The target is ribosome-binding factor A from Similichlamydia, possibly one domain of it.

Target sequence: MRRRKARLDSLLREVIGEVIRDRVADPRVSSFLTITEVDVSPDLRRARVGVSILGSQEEREVTLRTLQNMSKFVGTEAARLVTLRYFPSLQFFSDRRIEEAARLEELLRQANYTG

Starting binder, the first reference: PPMTRADVLAAQLKEILRNNPGSREADKELAEIKEEAKEAGLQKEVVKQLSNDQLMQLQRRILTHRLQ

Computed backbone of the complex, before any changes:
């Protein structure tokens, strides 16, 4: 059911965010990151995890690479916080939608000013 | 028990995020507090006190300020 998937996605988003904030000490991982979405596959074996990072392009790339390299650790820690029979494999991706939305809004303001 | 510096910075961020959505002055203030936390070496301790939703809102409002 769509409600069950939405609740699972939301639960994992909270838990993964908590693990990264509380249990990941690697300095290559940006302090200012947000888990924007989780999309668990229908067979529950994989989850795509959207990450938004406030920083330079280099900081984003290093953070994503570091998180992916430790994705089994993140998954193991997150599994301890939830009662799941098994925890999906995590695939992190850069979510630039917050930045894109802010950029579009500014372009629209500039267009109105020149009119 | 007394609030730590990180507790104070996190509380300031939470208050602005709750009460002043979208104003230019509030967004500037969020950016200043974030920079204060960075300069003090407290970013990790401050971020630990924020939810994913609060961090998303903080990121959006700082980016809006930066683009102005």

Every gain, loss or null effect described here, like every structure, is computed rather than measured.

## Round 1: position 63

L63 sits on helix 4 of the binder. What does the mutation L63W do?

Result: Predicted binding is improved, and W63 joins the reference. Both side chains pack on the target's L54 and E99. Nearby, the binder's N52 gains a backbone H-bond to T34 of the target, while M56 stops packing on that residue. The larger aromatic surface of tryptophan may explain the gain.

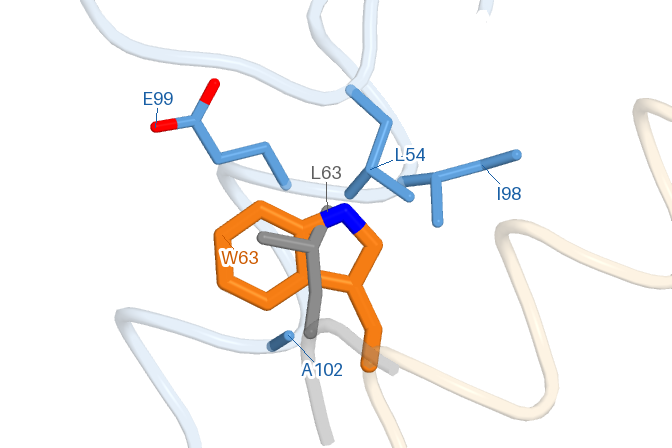
Close-up of L63W, with the old side chain in gray, the new one in orange and the target's L54, I98, E99 and A102 in blue. Each close-up shows one of several predicted models, with close polar atoms joined by dashes; the description keeps to bonds found in a majority of the models.

## Round 2: positions 47, 50, 55 and 58

Four mutations arrive together: V47I on helix 3, L50S in the loop, and L55F and L58I on helix 4. How does the design fare?

Result: It is far less likely to bind, by the model, so the reference stays. Before the change, V47 packs on the target's R21 and F32, L50 makes a backbone H-bond to R21, L58 packs on F32, and L55 only grazes R21, L33 and T34. Afterwards the model finds no binding arrangement it trusts, so the new contacts can't be read. Reshaping several greasy side chains at once may spoil their fit, but no single mutation can be blamed.

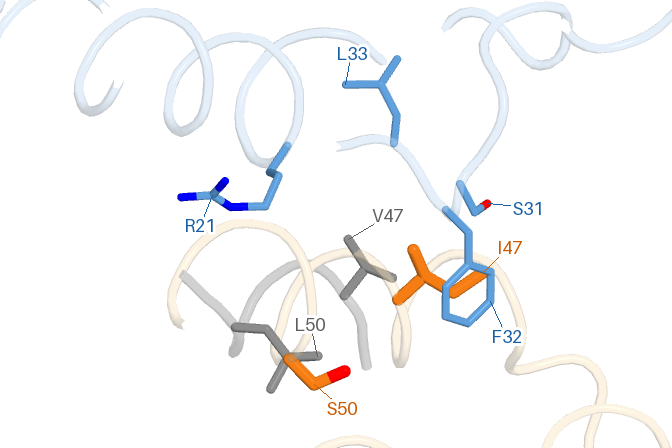
Close-up of V47I and L50S, laid onto the earlier design's pose, with the target's R21, S31, F32 and L33.

## Round 3: position 64

T64 is on helix 4. What follows from T64V?

Result: Predicted binding is essentially unchanged, and T64 stays in the reference. The threonine has no steady contact with the target, whereas V64 packs on A102. One small nonpolar contact is perhaps too little to shift the prediction.

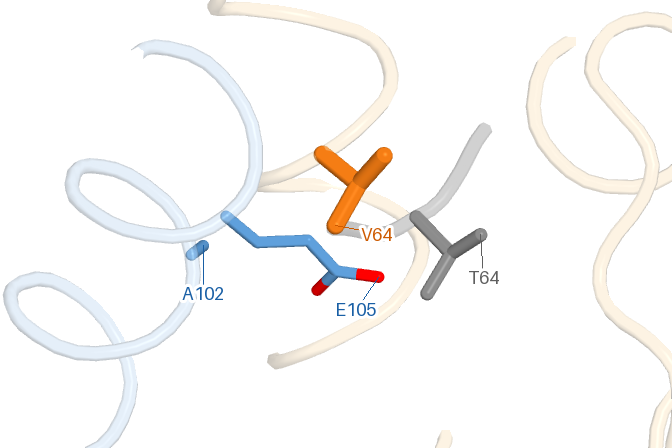
Close-up of T64V beside the target's A102 and E105.

## Round 4: positions 44, 47, 58 and 67

The mutations are K44W and V47F on helix 3, with L58Y and L67E on helix 4. Is this a stronger or a weaker binder?

Result: It is expected to be a much weaker binder, and the reference is kept. The old K44 side chain H-bonds to the backbone of the target's R21 and V24. V47 packs on R21 and F32, L58 on F32, and L67 on A102. None of these contacts can be traced in the new design, because its predicted placement is unreliable. L67E puts a charge where a greasy side chain met an alanine, a likely cost, though the four effects can't be separated.

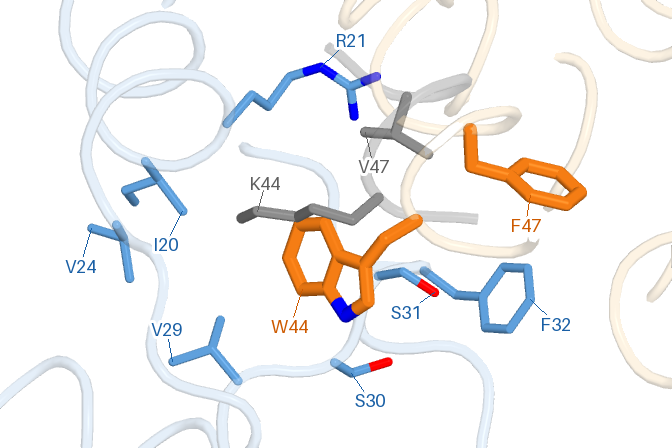
Close-up of K44W and V47F, with the target's I20, R21, V24, V29, S30, S31 and F32.

## Round 5: positions 34, 50, 55 and 60

Now K34Q on helix 2, L50Y in the loop, and L55N and R60P on helix 4 are made together. What happens?

Result: Predicted binding is sharply reduced, and none of the four is kept. In the reference, K34 packs on the target's F32 and L54, and L50 makes its backbone H-bond to R21. L55 and R60 have only marginal contacts, R60's being with I98. The model can't place the new version with confidence. Proline tends to break helices, so R60P is a plausible culprit, but the round doesn't isolate it.

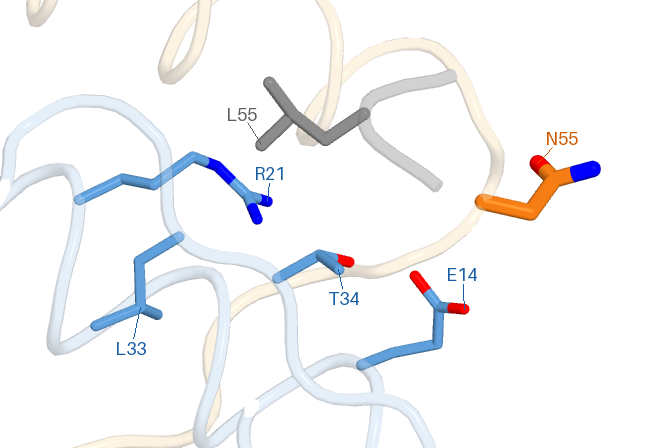
Close-up of L55N, laid onto the earlier design's pose, with the target's E14, R21, L33 and T34.

## Round 6: positions 44, 51, 59 and 62

K44E is on helix 3, S51D in the loop, and Q59R and I62A on helix 4. What does this set do?

Result: The design is far less likely to bind, by the model, and the reference stands. It had K44 H-bonded to the backbone of R21 and V24, and Q59 H-bonded to both the side chain and the backbone of the target's S52 while packing on S52 and L54. I62 packs on L54, and S51 hardly meets R21. No dependable interface replaces these. K44E reverses a charge at a bonding position, which may hurt, but the share of each mutation is unknown.

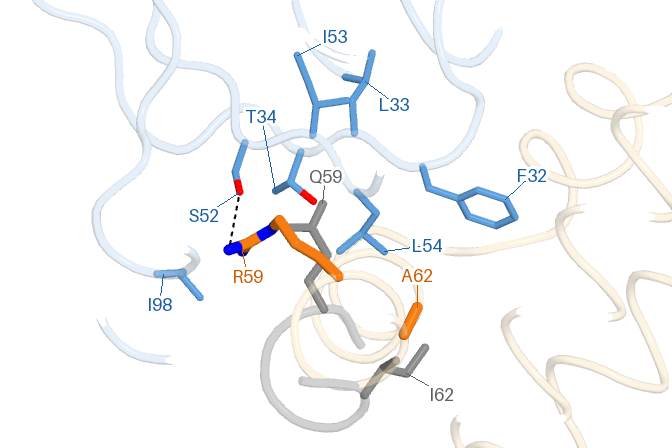
Close-up of Q59R and I62A, with the target's F32, L33, T34, S52, I53, L54 and I98.

## Round 7: position 47

V47 on helix 3 is mutated alone: V47S. Does a small polar side chain change the prediction?

Result: Predicted binding stays about the same, and V47 remains in the reference. The valine packs on the target's R21 and F32. S47 keeps F32, gives up R21, and H-bonds to the backbone of S31. Elsewhere, L55 now packs on F32 and Q59 H-bonds to its backbone. The new H-bond plausibly offsets the lost packing.

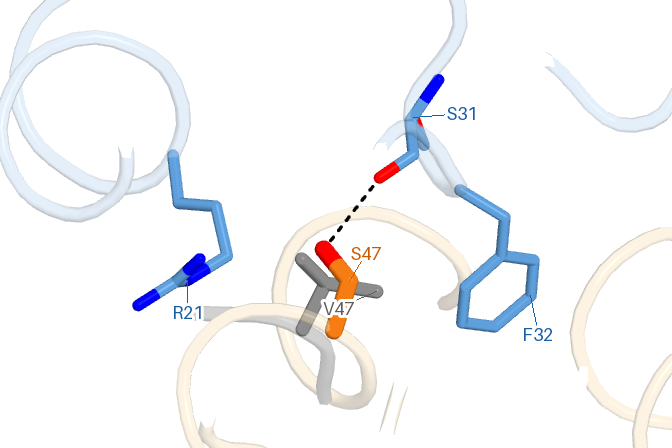
Close-up of V47S near the target's R21, S31 and F32.

## Round 8: positions 43, 52, 59 and 63

Q43L on helix 3 is combined with N52S, Q59H and W63L on helix 4. Where does the prediction go?

Result: This is expected to be a weaker binder, so the reference doesn't change. L43 packs on the target's S31 and F32 just as Q43 did. H59 keeps an H-bond to S52 and touches more residues than Q59, and L63 adds I98 to L54 and E99. The clear loss is at position 52. N52 had H-bonded to R21 and to the backbone of R13 and I35, with its own backbone bonded to T34, while S52 only brushes R13. Serine's shorter side chain may not reach those partners, though the mutations came as a group.

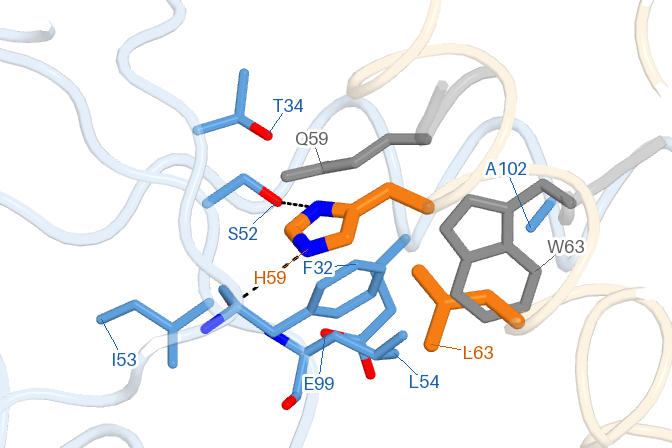
Close-up of Q59H and W63L, with the target's F32, T34, S52, I53, L54, E99 and A102.

## Round 9: positions 25, 56, 60 and 63

Here E25D on helix 2 joins M56A, R60F and W63L on helix 4. What is the effect?

Result: Predicted binding is greatly improved, and all four mutations enter the reference. R60 had hardly touched the target, while F60 packs on A101, A102 and E105. L63 packs on I98 as well as L54 and E99. A56 makes less contact than M56 did, and position 25 has no steady contact either way. L55 now packs on F32 and T34, and N52 on I35, while Q43 leaves F32. An aromatic ring on the alanine surface is a likely contributor, but the gain belongs to the set.

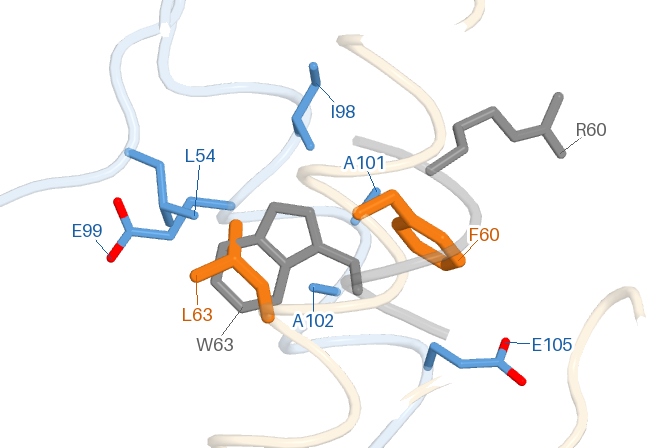
Close-up of W63L and R60F, with the target's L54, I98, E99, A101, A102 and E105.

## Round 10: positions 44, 51, 58 and 62

K44H, S51Q, L58V and I62S span helix 3, the loop and helix 4. How does the new reference take them?

Result: Poorly: predicted binding falls by a large margin, and the mutations are dropped. K44 had H-bonded to the backbone of the target's V24, L58 had packed on F32, and I62 on F32 and L54. S51 contributed little. With no trustworthy pose for the variant, its own contacts stay unknown. I62S places a polar group where a greasy one packed, one possible reason among four.

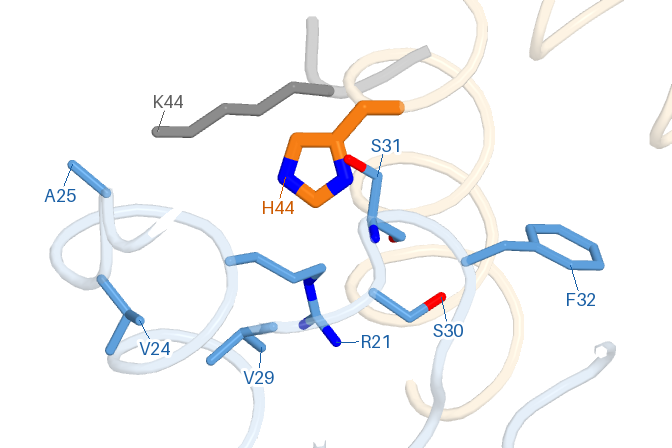
Close-up of K44H, laid onto the earlier design's pose, with the target's R21, V24, A25, V29, S30, S31 and F32.

## Round 11: positions 55, 56, 58 and 63

All four mutations fall on helix 4: L55E, A56Q, L58P and L63M. What is the outcome?

Result: The design is expected to be a far weaker binder, and the reference is untouched. It has L55 packing on the target's F32 and T34, L58 on F32, and L63 on L54, I98 and E99, with A56 only skimming T34 and I98. The variant has no interface the model can vouch for. L58P may disturb the helix that carries all these residues, yet L55E could matter as much.

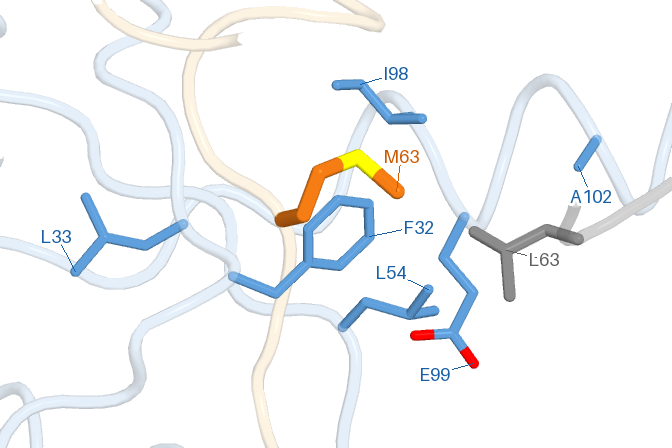
Close-up of L63M, laid onto the earlier design's pose, with the target's F32, L33, L54, I98, E99 and A102.

## Round 12: position 47 again

V47S returns, now on the reference that carries F60, L63, A56 and D25. Is the effect the same as in Round 7?

Result: No, this time predicted binding is reduced, and V47 stays. S47 again H-bonds to the backbone of the target's S31 and packs on F32, whereas V47 packs on R21. Q43 and V46 gain packing on F32, and K44 gains an H-bond to the backbone of R21. However, N52 loses its side-chain and backbone H-bonds to T34, and L55 no longer packs there. Those losses probably outweigh the local gains.

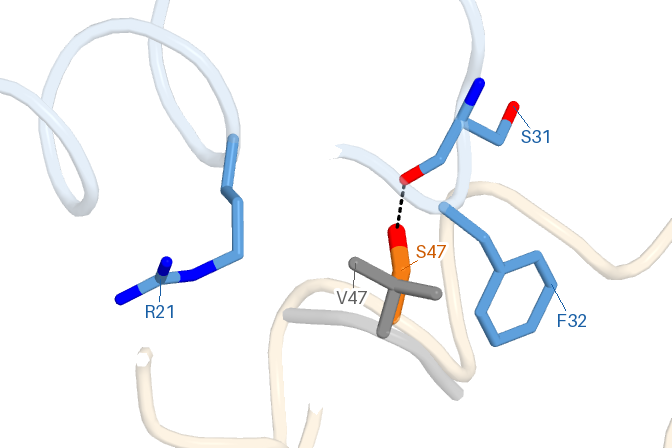
Close-up of V47S on the later reference, with the target's R21, S31 and F32.

## Round 13: positions 27, 34, 48 and 60

D27S and K34R are on helix 2, K48M on helix 3 and F60H on helix 4. What do they do together?

Result: The design becomes far less likely to bind, by the model, and nothing is carried forward. In the reference, K34 packs on the target's F32, K48 on R21, and F60 on A101, A102 and E105, while D27 is barely in reach of R109. Confidence in the binding pose disappears. Histidine is more polar than phenylalanine and may suit the alanines less, but F60H wasn't tested alone.

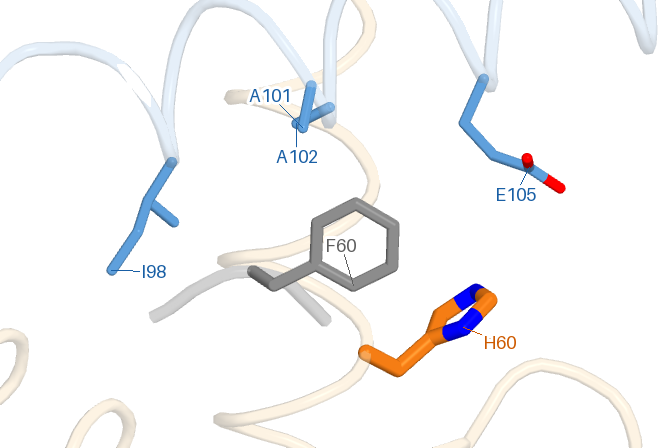
Close-up of F60H, laid onto the earlier design's pose, with the target's I98, A101, A102 and E105.

## Round 14: positions 24, 47, 48 and 55

R24Q on helix 2, V47L and K48M on helix 3, and L55E on helix 4 form the next set. Does it help or harm?

Result: It harms: predicted binding drops steeply, and the reference holds. R24 lies near the target's R109, a like charge that R24Q removes, yet this doesn't rescue the set. V47 and K48 had packed on R21, and L55 on F32 and T34. The variant gives no reliable contacts to compare. L55E puts a charge in a greasy contact, a reasonable suspect but not a proven one.

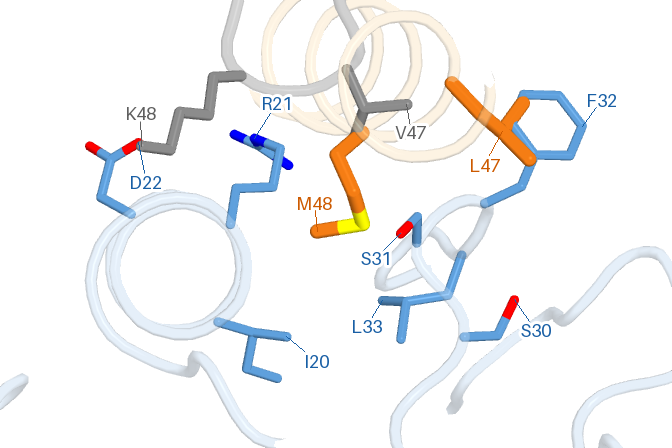
Close-up of V47L and K48M, laid onto the earlier design's pose, with the target's I20, R21, D22, S30, S31, F32 and L33.

## Round 15: position 43

Q43 on helix 3 is mutated alone: Q43L. What changes?

Result: Very little: predicted binding is about level, and Q43 stays for now. Both side chains pack on the target's S31, and Q59 gains an H-bond to the backbone of F32. The amide of Q43 had no H-bond to the target, which may be why losing it costs nothing.

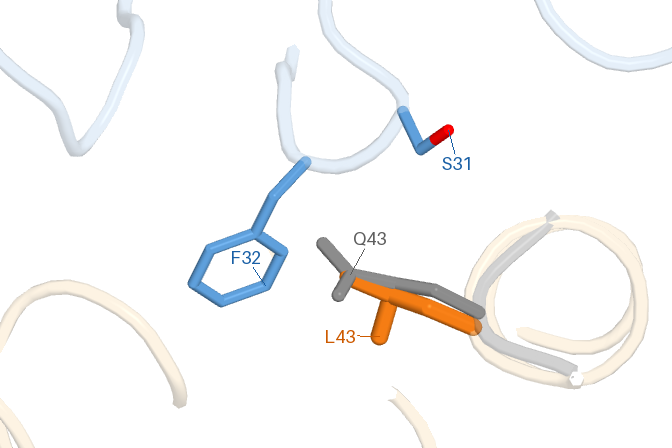
Close-up of Q43L beside the target's S31 and F32.

## Round 16: position 59

Q59 on helix 4 is mutated alone: Q59M. Can a side chain of similar length stand in?

Result: Not according to the model, which expects a far weaker binder, so Q59 remains. It H-bonds to the side chain and backbone of the target's S52 and packs on F32, S52 and L54. With M59 the predicted complex is no longer dependable. Methionine can't replace the H-bonds of an amide, the likeliest reason for so large a drop from one mutation.

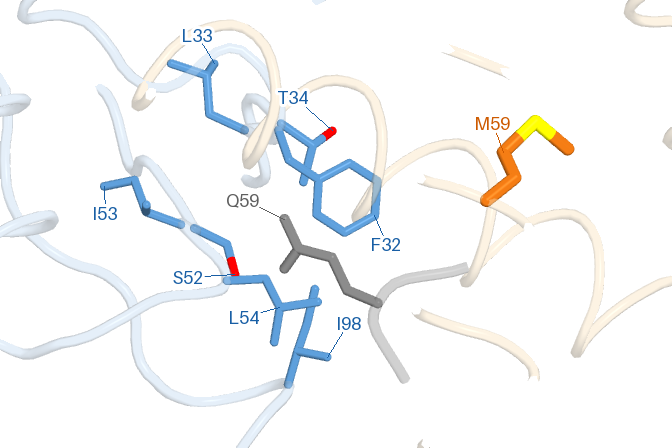
Close-up of Q59M, laid onto the earlier design's pose, with the target's F32, L33, T34, S52, I53, L54 and I98.

## Round 17: positions 43, 47, 54 and 64

Q43L and V47T on helix 3 are paired with Q54E and T64V on helix 4. How does the set fare?

Result: Predicted binding is improved, and all four mutations are carried forward. L43 still packs on the target's S31. T47 trades V47's packing on R21 for an H-bond to the backbone of S31. V64 packs on A102 and E105, where T64 had only slight contact, and Q59 gains an H-bond to the backbone of F32. Position 54 has no steady contact before or after. The added H-bonds and packing may act together, and no one mutation earns the credit.

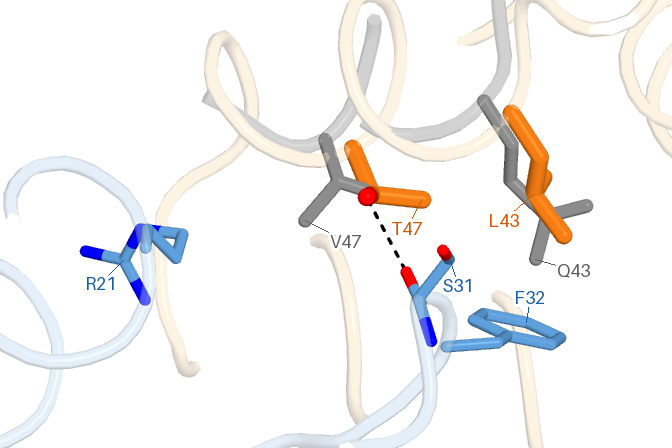
Close-up of V47T and Q43L, with the target's R21, S31 and F32.

## Round 18: position 48

K48 on helix 3 is mutated alone: K48I. Does its charge matter?

Result: Apparently not much: predicted binding is unchanged within the model's resolution, and K48 is kept. Lysine and isoleucine both pack on the target's R21, so the contact probably depends little on the charge.

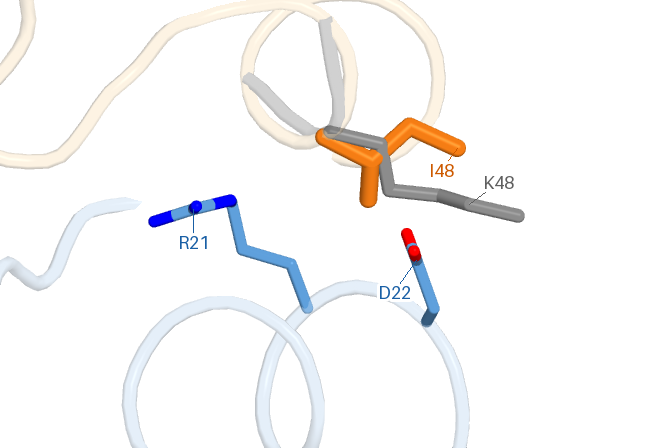
Close-up of K48I beside the target's R21 and D22.

## The overall best

The reference from Round 17 is the overall best, and it is predicted to bind far better than the starting design. It differs by E25D, Q43L, V47T, Q54E, M56A, R60F and T64V, with L63 back to its original leucine.

Final design: PPMTRADVLAAQLKEILRNNPGSRDADKELAEIKEEAKEAGLLKEVTKQLSNDELAQLQFRILVHRLQ

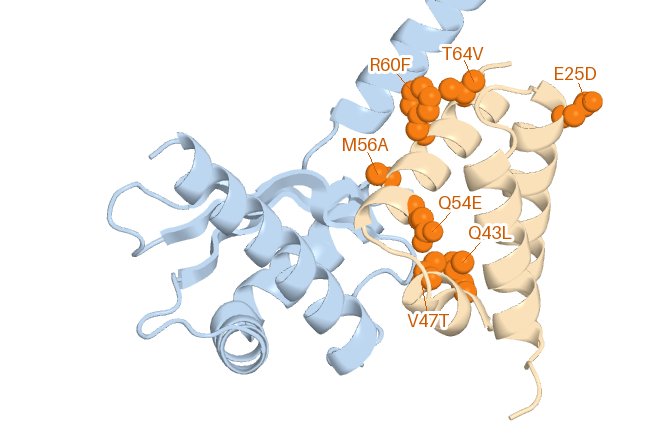
The whole final complex, with the target in pale blue, the binder in pale orange and the side chains that differ from the start as orange spheres.

## What this target wants from a binder

The predictions favor helix 4 as the main contact surface. Q59 has the clearest case: Q59M alone is very costly, so an amide that can H-bond to the target's S52 looks valuable. N52 bonds to several target residues, and the one set that replaced it did worse.

Around the target's F32 and L54, the model favors greasy side chains at L55, L58 and I62. Polar, charged, shrunken or proline replacements there appear only in failed sets, as do L55F and L58I, so the advice is sound but not isolated. At position 63, tryptophan helps alone in the early design, while leucine serves in the best one beside F60. An aromatic F60 and a small nonpolar V64 suit the surface around A101 and A102, though V64 alone changes little.

On helix 3, K44 is best left able to H-bond to the V24 backbone, since every set that changed it failed. At position 47, T47 belongs to the best design, but S47 is neutral in one setting and worse in another, so a hydroxyl alone is no guarantee. Positions 43 and 48 tolerate a greasy side chain. D53 forms a salt bridge with the target's R13 and was never varied, so keeping it is the cautious choice.